The surface that this binder covered on its target, a phage tail protein, was a largely hydrophobic patch of β-strands and neighbouring loops, with several aromatic side chains and an arginine. The binder was a helical minibinder of 80 residues, which met the patch with its first, third and fourth helices.

Target sequence: MAYWVSSQIDSFAGKINQGWFDIPNGWTTDSFGVVSFRNNAANGHGGDSELYLHGFVVSGSHMGYDYGYSHSCVCPRNAPITVSSAQGIGWLRYRRLGS

Starting binder: NPGKKHLNKAQLREVTEEVVKAAKEGKATPRELARLLRRELTDESAVLVLVLASAQSAREGEPGLHHQFKALAEEIAASQ

Folding the sequences together gives this model.
């Protein structure tokens, strides 16, 4: 009984983390997918941070409803992803959704 | 795909401005605009325009358009 419960928890945790991988700043997408970026402000204030897709700002700490220290966006294939962050990069990850 | 356009950065900016303007003026809904974009453009360019239109709508104080364009971009990306 106990190992079944533990196994179900491990399987669930594996599923929710599945598919995300770290990318370097400036990485060009090789598929449609989702980028996730967080600045390194975990124990302080959210500093200024911006997520760029194909050189256009698509999320930023000063942009309406998608501001703060965490940013995400769907991305097409063949698009450079860059970030700027005064506090540094907490994480920058990608999850592929298609080709 | 023959018959569909891939937009450069200047064209992305121009098309995005027209898409947001048309939506704000009520000339077309975001879903109608996404359908047009997919008909005329590669899916890469269509998703880029929708993401940019969503970001611009947020900057211009249009939360409804922001969410609708974002959801449509996500829909296309998920269909790949």
């Amino acid at each position: 009984m106990a190992y079944w419960v533990s196994s179900q928890i491990d399987s669930f945790a594996g599923k929710i983390n599945q598919g995300w991988f770290d990318i370097p700043n400036g990485w060009t997408t090789d598929s449609f997918g989702v980028v996730s970026f967080r600045n390194n402000a975990a124990n302080g204030h959210g500093g200024d941070s911006e997520l760029y897709l194909h050189g256009f700002v698509v999320s930023g700490s000063h942009m309406g409803y998608d501001y703060g220290y965490s940013h995400s966006c769907v991305c097409p294939r063949n698009a450079p992803i860059t970030v700027s962050s005064a506090q540094g990069i907490g994480w920058l990850r990608y999850r592929r959704l298609g080709s | 795909n023959p018959g569909k356009k891939h937009l450069n950065k200047a064209q992305l900016r121009e098309v995005t401005e027209e898409v947001v303007k048309a939506a704000k003026e009520g000339k077309a809904t975001p879903r109608e605009l996404a359908r047009l974009l997919r008909r005329e453009l590669t899916d890469e360019s269509a998703v880029l325009v929708l993401v940019l239109a969503s970001a611009q709508s947020a900057r211009e104080g249009e939360p409804g358009l922001h969410h609708q364009f974002k959801a449509l971009a996500e829909e296309i990306a998920a269909s790949q």

Computation, not experiment, supplied every structure here and decided whether a mutation strengthened binding, weakened it or left it alone. Each mutant was built on and compared with the template, the best design so far, and its mutations were carried forward only if predicted binding was stronger.

## Arg59→Lys

Swapping the binder's Arg59 for lysine weakened predicted binding. The arginine, on helix 3, had rested against the target's Met63. Lysine kept the positive charge, so arginine's longer reach or flat tip may have mattered, but the mutant could not be placed reliably enough to tell.

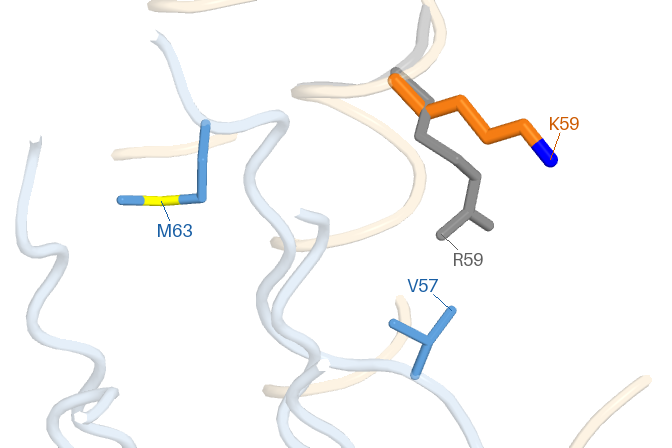
Arg59→Lys beside target Val57 and Met63, with the old side chain in gray, the new one in orange and the target's residues in blue. Throughout, dashed lines are the polar contacts of just the one model drawn; the description keeps to bonds found in a majority of the models.

## Asp43→Lys

The charge reversal Asp43→Lys, on helix 3, gave weaker predicted binding. The aspartate had only grazed the target's Phe32, and the mutant's position on the target was uncertain, so the contacts did not explain the loss.

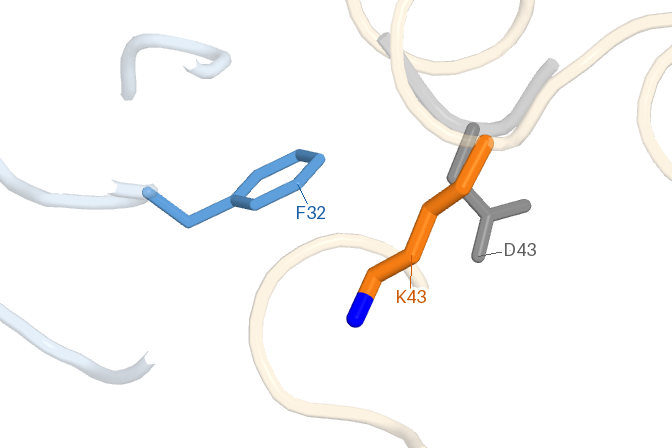
Asp43→Lys near target Phe32.

## Glu44→Tyr

With Glu44→Tyr, predicted binding was weaker. This helix 3 glutamate had lain against the target's Phe32, Pro76 and Arg77, forming a salt bridge with the arginine. No dependable model of the new complex emerged, but a neutral ring could not have supplied that charge pairing.

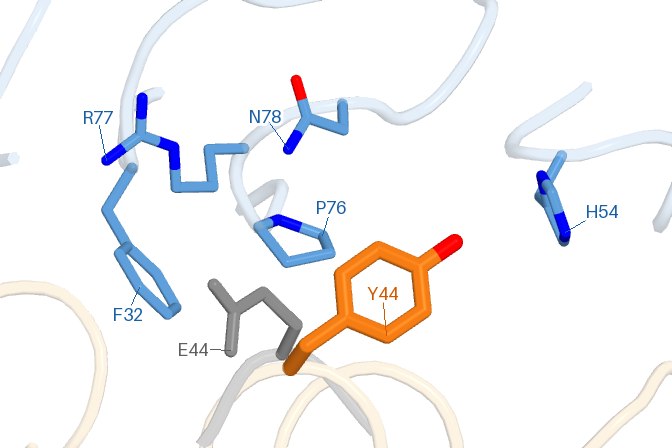
Glu44→Tyr among target Phe32, His54, Pro76, Arg77 and Asn78.

## Leu52→Gly

The Leu52→Gly mutant was predicted to bind more weakly. From helix 3, Leu52 had joined the binder's Lys9, Leu12 and Arg13 around the target's Phe56. The new arrangement was unresolved, though glycine probably left part of that ring uncovered and may also have loosened the helix.

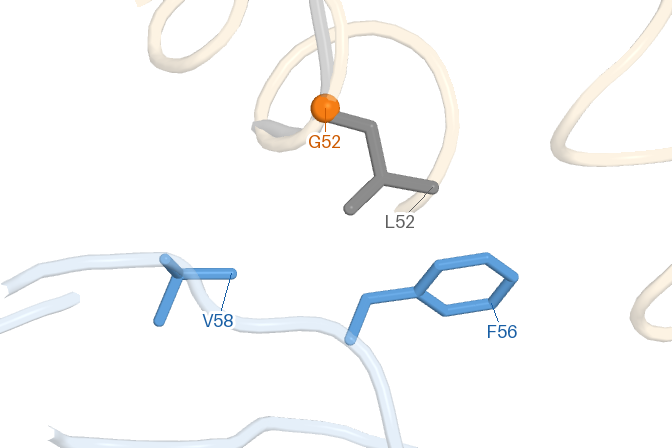
Leu52→Gly overlaid on the template's pose, near target Phe56 and Val58.

## Val47→Phe and Gln80→Tyr

Together, Val47→Phe and Gln80→Tyr weakened predicted binding. Val47 on helix 3 had touched the target's Phe32 and Pro76, while Gln80 at the binder's tail also met Phe32. Added rings may have crowded this corner, but the modelled complex was unreliable and neither mutation was tested alone.

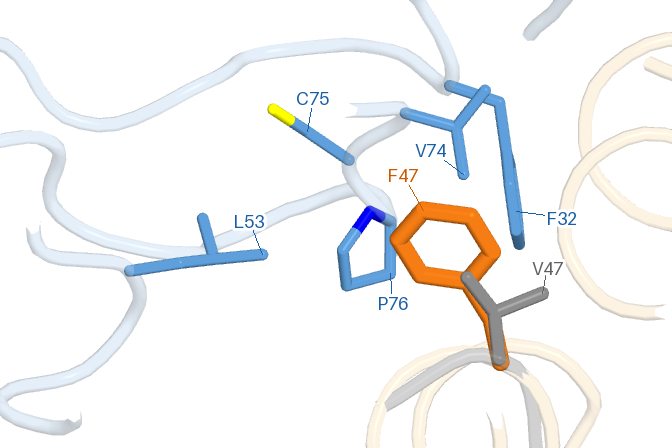
Val47→Phe superimposed on the template's pose, with target Phe32, Leu53, Val74, Cys75 and Pro76.

## Leu52→Gln

Predicted binding was weaker after Leu52→Gln. Glutamine offered similar bulk to the leucine that had covered the target's Phe56, but with a polar end, and the mutant found no convincing placement. Taken with the glycine result, this suggested that the position needed hydrophobic character as well as size.

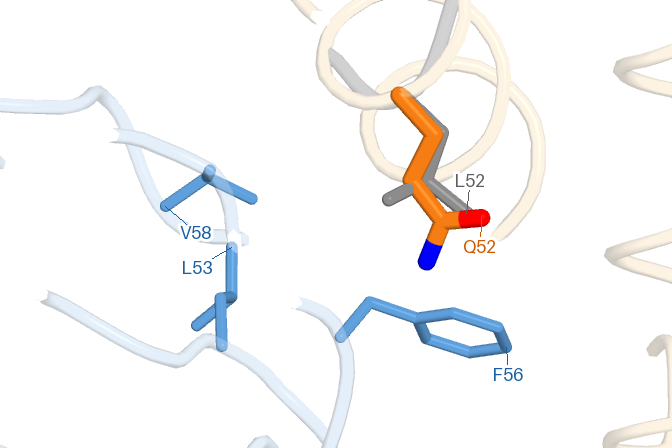
Leu52→Gln laid over the template's pose, beside target Leu53, Phe56 and Val58.

## Val51→Trp

Val51→Trp led to weaker predicted binding. The valine had sat in the middle of helix 3, against the target's strand residues Val58 and Cys73. Where the mutant would sit was unclear, but a helix lying so close to the strands plausibly had no room for an indole ring.

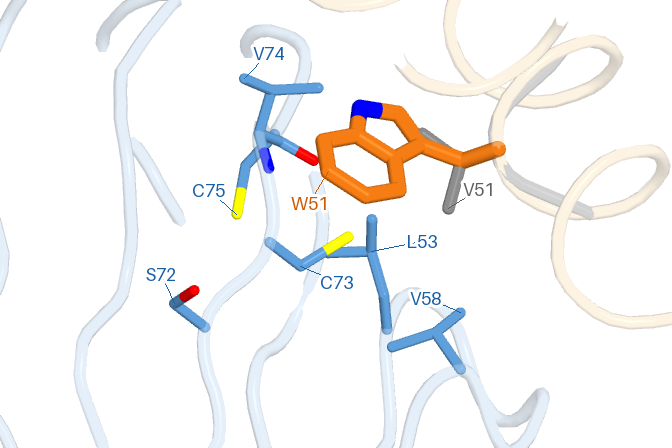
Val51→Trp overlaid on the template's pose, with target residues including Leu53, Val58 and Cys73.

## Leu48→His and Gln80→Leu

The mutant combining Leu48→His and Gln80→Leu had weaker predicted binding. Leu48 on helix 3 had nestled against the target's Leu53, His54 and Pro76, and Gln80 against Phe32. A rigid, more polar histidine may have fitted poorly, although the new contacts were uncertain and either mutation could have been responsible.

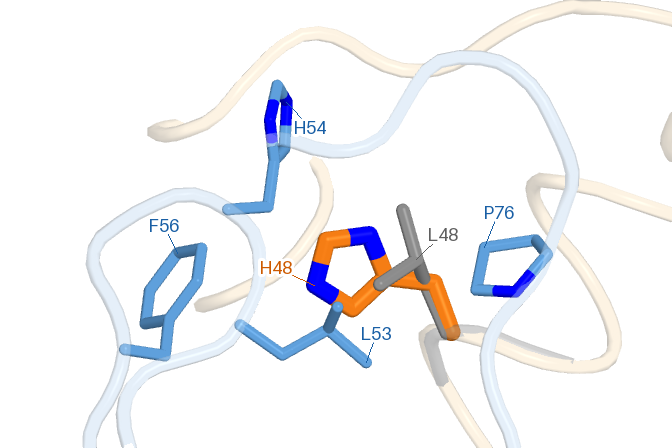
Leu48→His superimposed on the template's pose, among target Leu53, His54, Phe56 and Pro76.

## Glu44→Gly

Removing a side chain through Glu44→Gly weakened predicted binding. The mutant yielded no trustworthy complex, but glycine had nothing to replace the glutamate's contacts with target Phe32, Pro76 and Arg77. Both a large and a tiny neutral residue had now fallen short, pointing to a role for the negative charge.

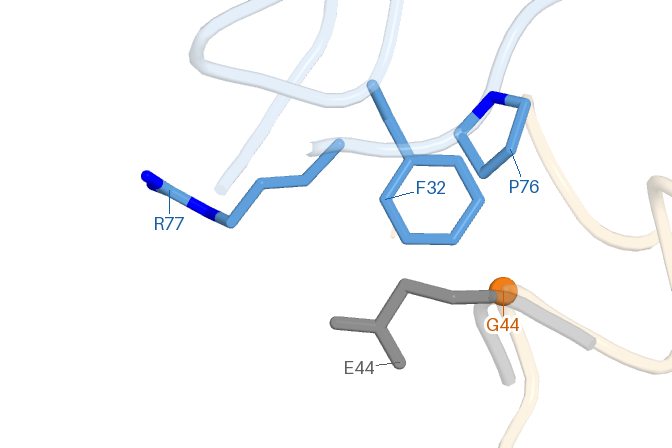
Glu44→Gly beside target Phe32, Pro76 and Arg77.

## Leu12→Met

On helix 1, Leu12→Met made predicted binding weaker. Leucine had leaned on the target's Phe56, whereas methionine's contacts could not be established. Since both were hydrophobic, leucine's branched, less flexible shape perhaps suited the ring better.

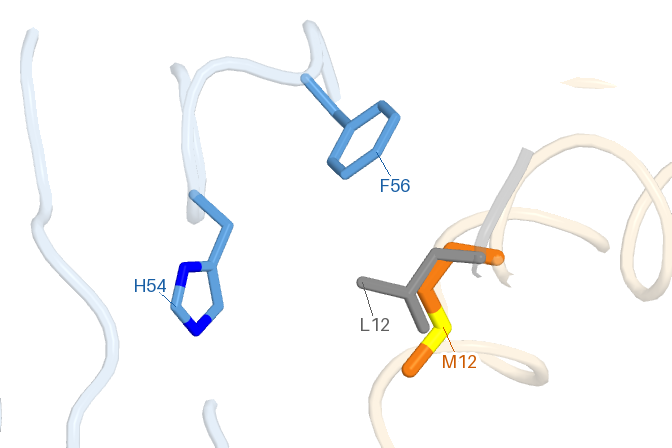
Leu12→Met near target His54 and Phe56.

## Arg13→Gly and Ala73→Gly

With Arg13→Gly and Ala73→Gly, the binder was predicted to hold on more weakly. Arg13 on helix 1 had lain along the target's Phe56, and Ala73 on helix 4 had just brushed the target's Val74. Lost packing or helices destabilised by glycine could have been the cause, but the mutant's placement was doubtful and the two effects could not be separated.

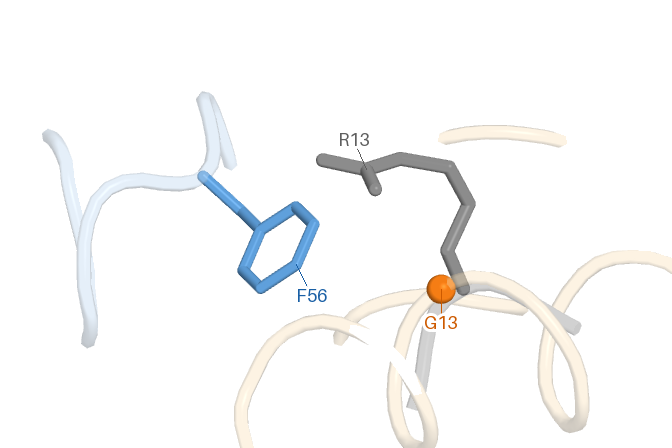
Arg13→Gly beside target Phe56.

## Ala77→Val

On helix 4, Ala77→Val made predicted binding stronger. Alanine had reached only the target's Val74, while valine also met Phe32, Gly33 and Leu97. Its extra methyl groups seemed to fill spare hydrophobic space. The binder's Asp43 also settled against Phe32, and this mutant became the template.

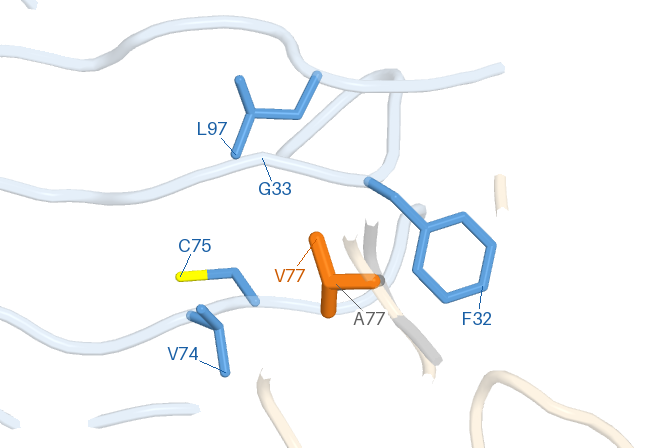
Ala77→Val among target Phe32, Gly33, Val74, Cys75 and Leu97.

## Glu44→Asp and Pro63→Lys

Pairing Glu44→Asp with Pro63→Lys gave much stronger predicted binding. Aspartate kept the contacts with target Phe32, Pro76 and Arg77, including the salt bridge, and added a hydrogen bond to the backbone of Arg77. On helix 4, Pro63 had made no consistent contact in this template, whereas lysine lay against the target's Tyr65.

The shorter acid may have fitted the loop more neatly while keeping the charge that tyrosine and glycine lacked, and lysine's long hydrocarbon stem may have suited the aromatic ring. Neither could be credited alone, and both entered the template.

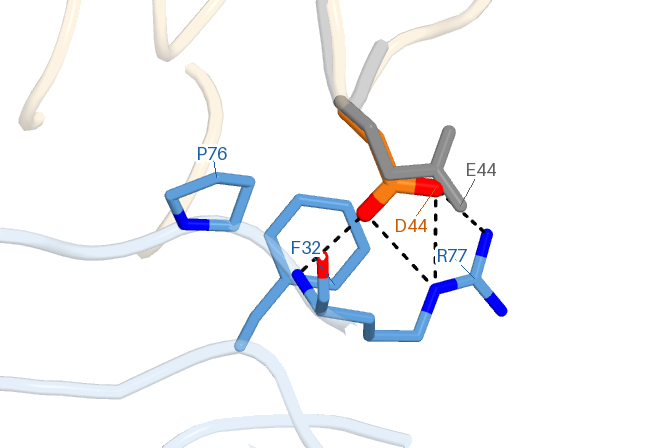
Glu44→Asp beside target Phe32, Pro76 and Arg77.

## Ala78→Leu

Predicted binding was stronger after Ala78→Leu. This helix 4 alanine had lacked any lasting contact, and leucine only skimmed the target's Leu97. Elsewhere, the binder's Leu48 regained a contact with target Pro76 that had been lost in the previous step. These modest changes did not fully explain the gain, but Leu78 was kept.

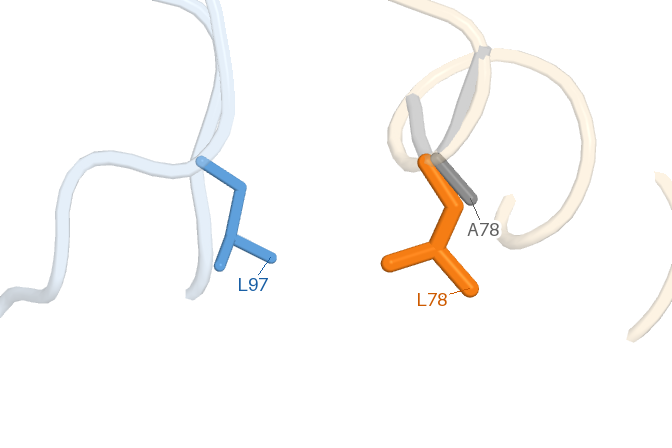
Ala78→Leu near target Leu97.

## Arg59→Lys on a different template

This time, Arg59→Lys left predicted binding about the same. Arginine had been only lightly touching the target's Val57; lysine rested on Met63, while the binder's Leu48 slipped off target Pro76. The mutation's earlier cost therefore appeared to depend on the surrounding design. The template kept Arg59.

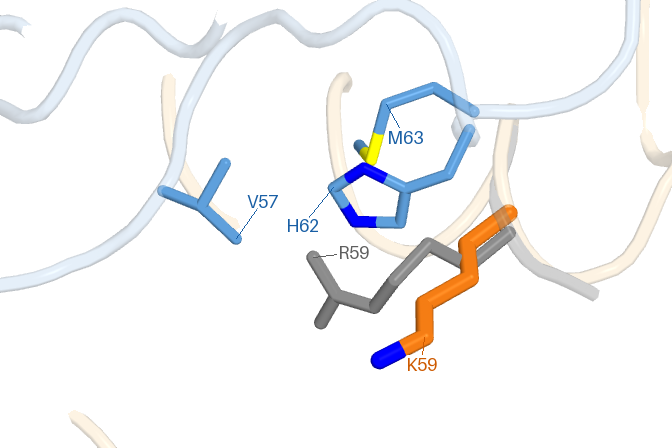
Arg59→Lys with target Val57, His62 and Met63.

## Ser54→Ala

Ser54→Ala made no appreciable difference to predicted binding. Neither residue at this helix 3 position engaged the target consistently, which probably made the hydroxyl dispensable. The template stayed as it was.

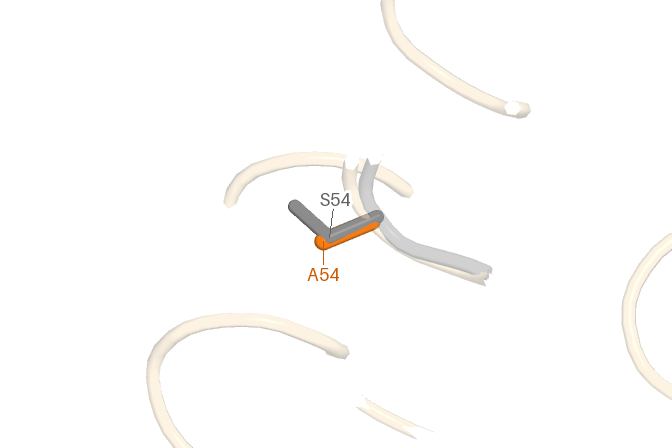
Ser54→Ala, with no target residue close enough to be drawn.

## Glu74→Trp and Val77→Trp

Introducing Glu74→Trp and Val77→Trp on helix 4 made predicted binding much weaker. Trp74 touched the target's Val74, as glutamate had. Trp77 kept valine's contacts, reached target Val34 and hydrogen-bonded to the backbone of Gly33, and the binder's Arg59 gained a hydrogen bond to the backbone of target Val57.

The added contacts did not account for the loss. One or both bulky rings may have strained the fit or the binder's own fold.

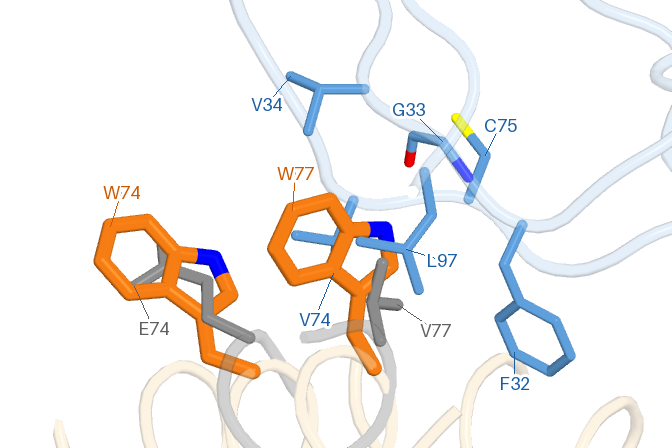
Glu74→Trp and Val77→Trp against target Phe32, Gly33, Val34, Val74, Cys75 and Leu97.

## Leu48→Met

The Leu48→Met mutant was predicted to bind more strongly. Methionine met the same target residues as leucine, Leu53, His54 and Pro76, so no new partner explained the gain. Its flexible, nonpolar chain may have moulded to them better than leucine or histidine could. The mutation was kept.

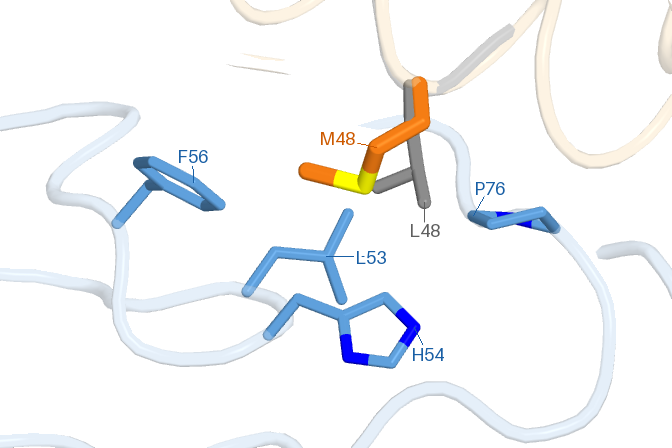
Leu48→Met among target Leu53, His54, Phe56 and Pro76.

## What this target wanted

The best design carried Glu44→Asp, Leu48→Met, Pro63→Lys, Ala77→Val and Ala78→Leu. Its predicted binding was much stronger than the starting binder's, and its interface was modelled with confidence.

Final binder: NPGKKHLNKAQLREVTEEVVKAAKEGKATPRELARLLRRELTDDSAVMVLVLASAQSAREGEKGLHHQFKALAEEIVLSQ

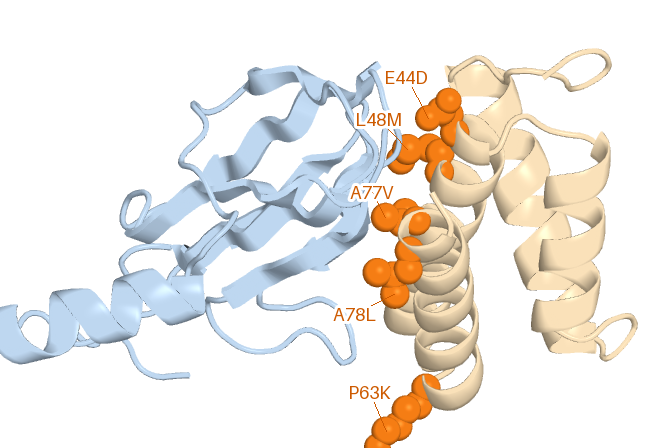
The whole final complex, with the target in pale blue, the binder in pale orange and the side chains that differ from the start as orange spheres.

The predictions favored a hydrophobic stripe along binder helix 3, with compact valines at 47 and 51, methionine at 48 and leucine at 52. Leu52 enclosed the target's Phe56 together with Leu12 and the long side chains of Lys9 and Arg13. Binder position 44 did best with an acid facing target Arg77, particularly aspartate when combined with Lys63 against target Tyr65. On helix 4, the models preferred valine at 77, amid target Phe32, Val74 and Leu97, with leucine beside it at 78.

They disfavored a neutral residue at binder position 44, lysine at 43, methionine at 12, and glycine or a polar side chain at 52. Every mutant that added phenylalanine, tyrosine or tryptophan also had weaker predicted binding, even the one that gained contacts. Overall, the predictions favored moderately sized hydrophobic side chains that fitted the surface, alongside a preserved salt bridge.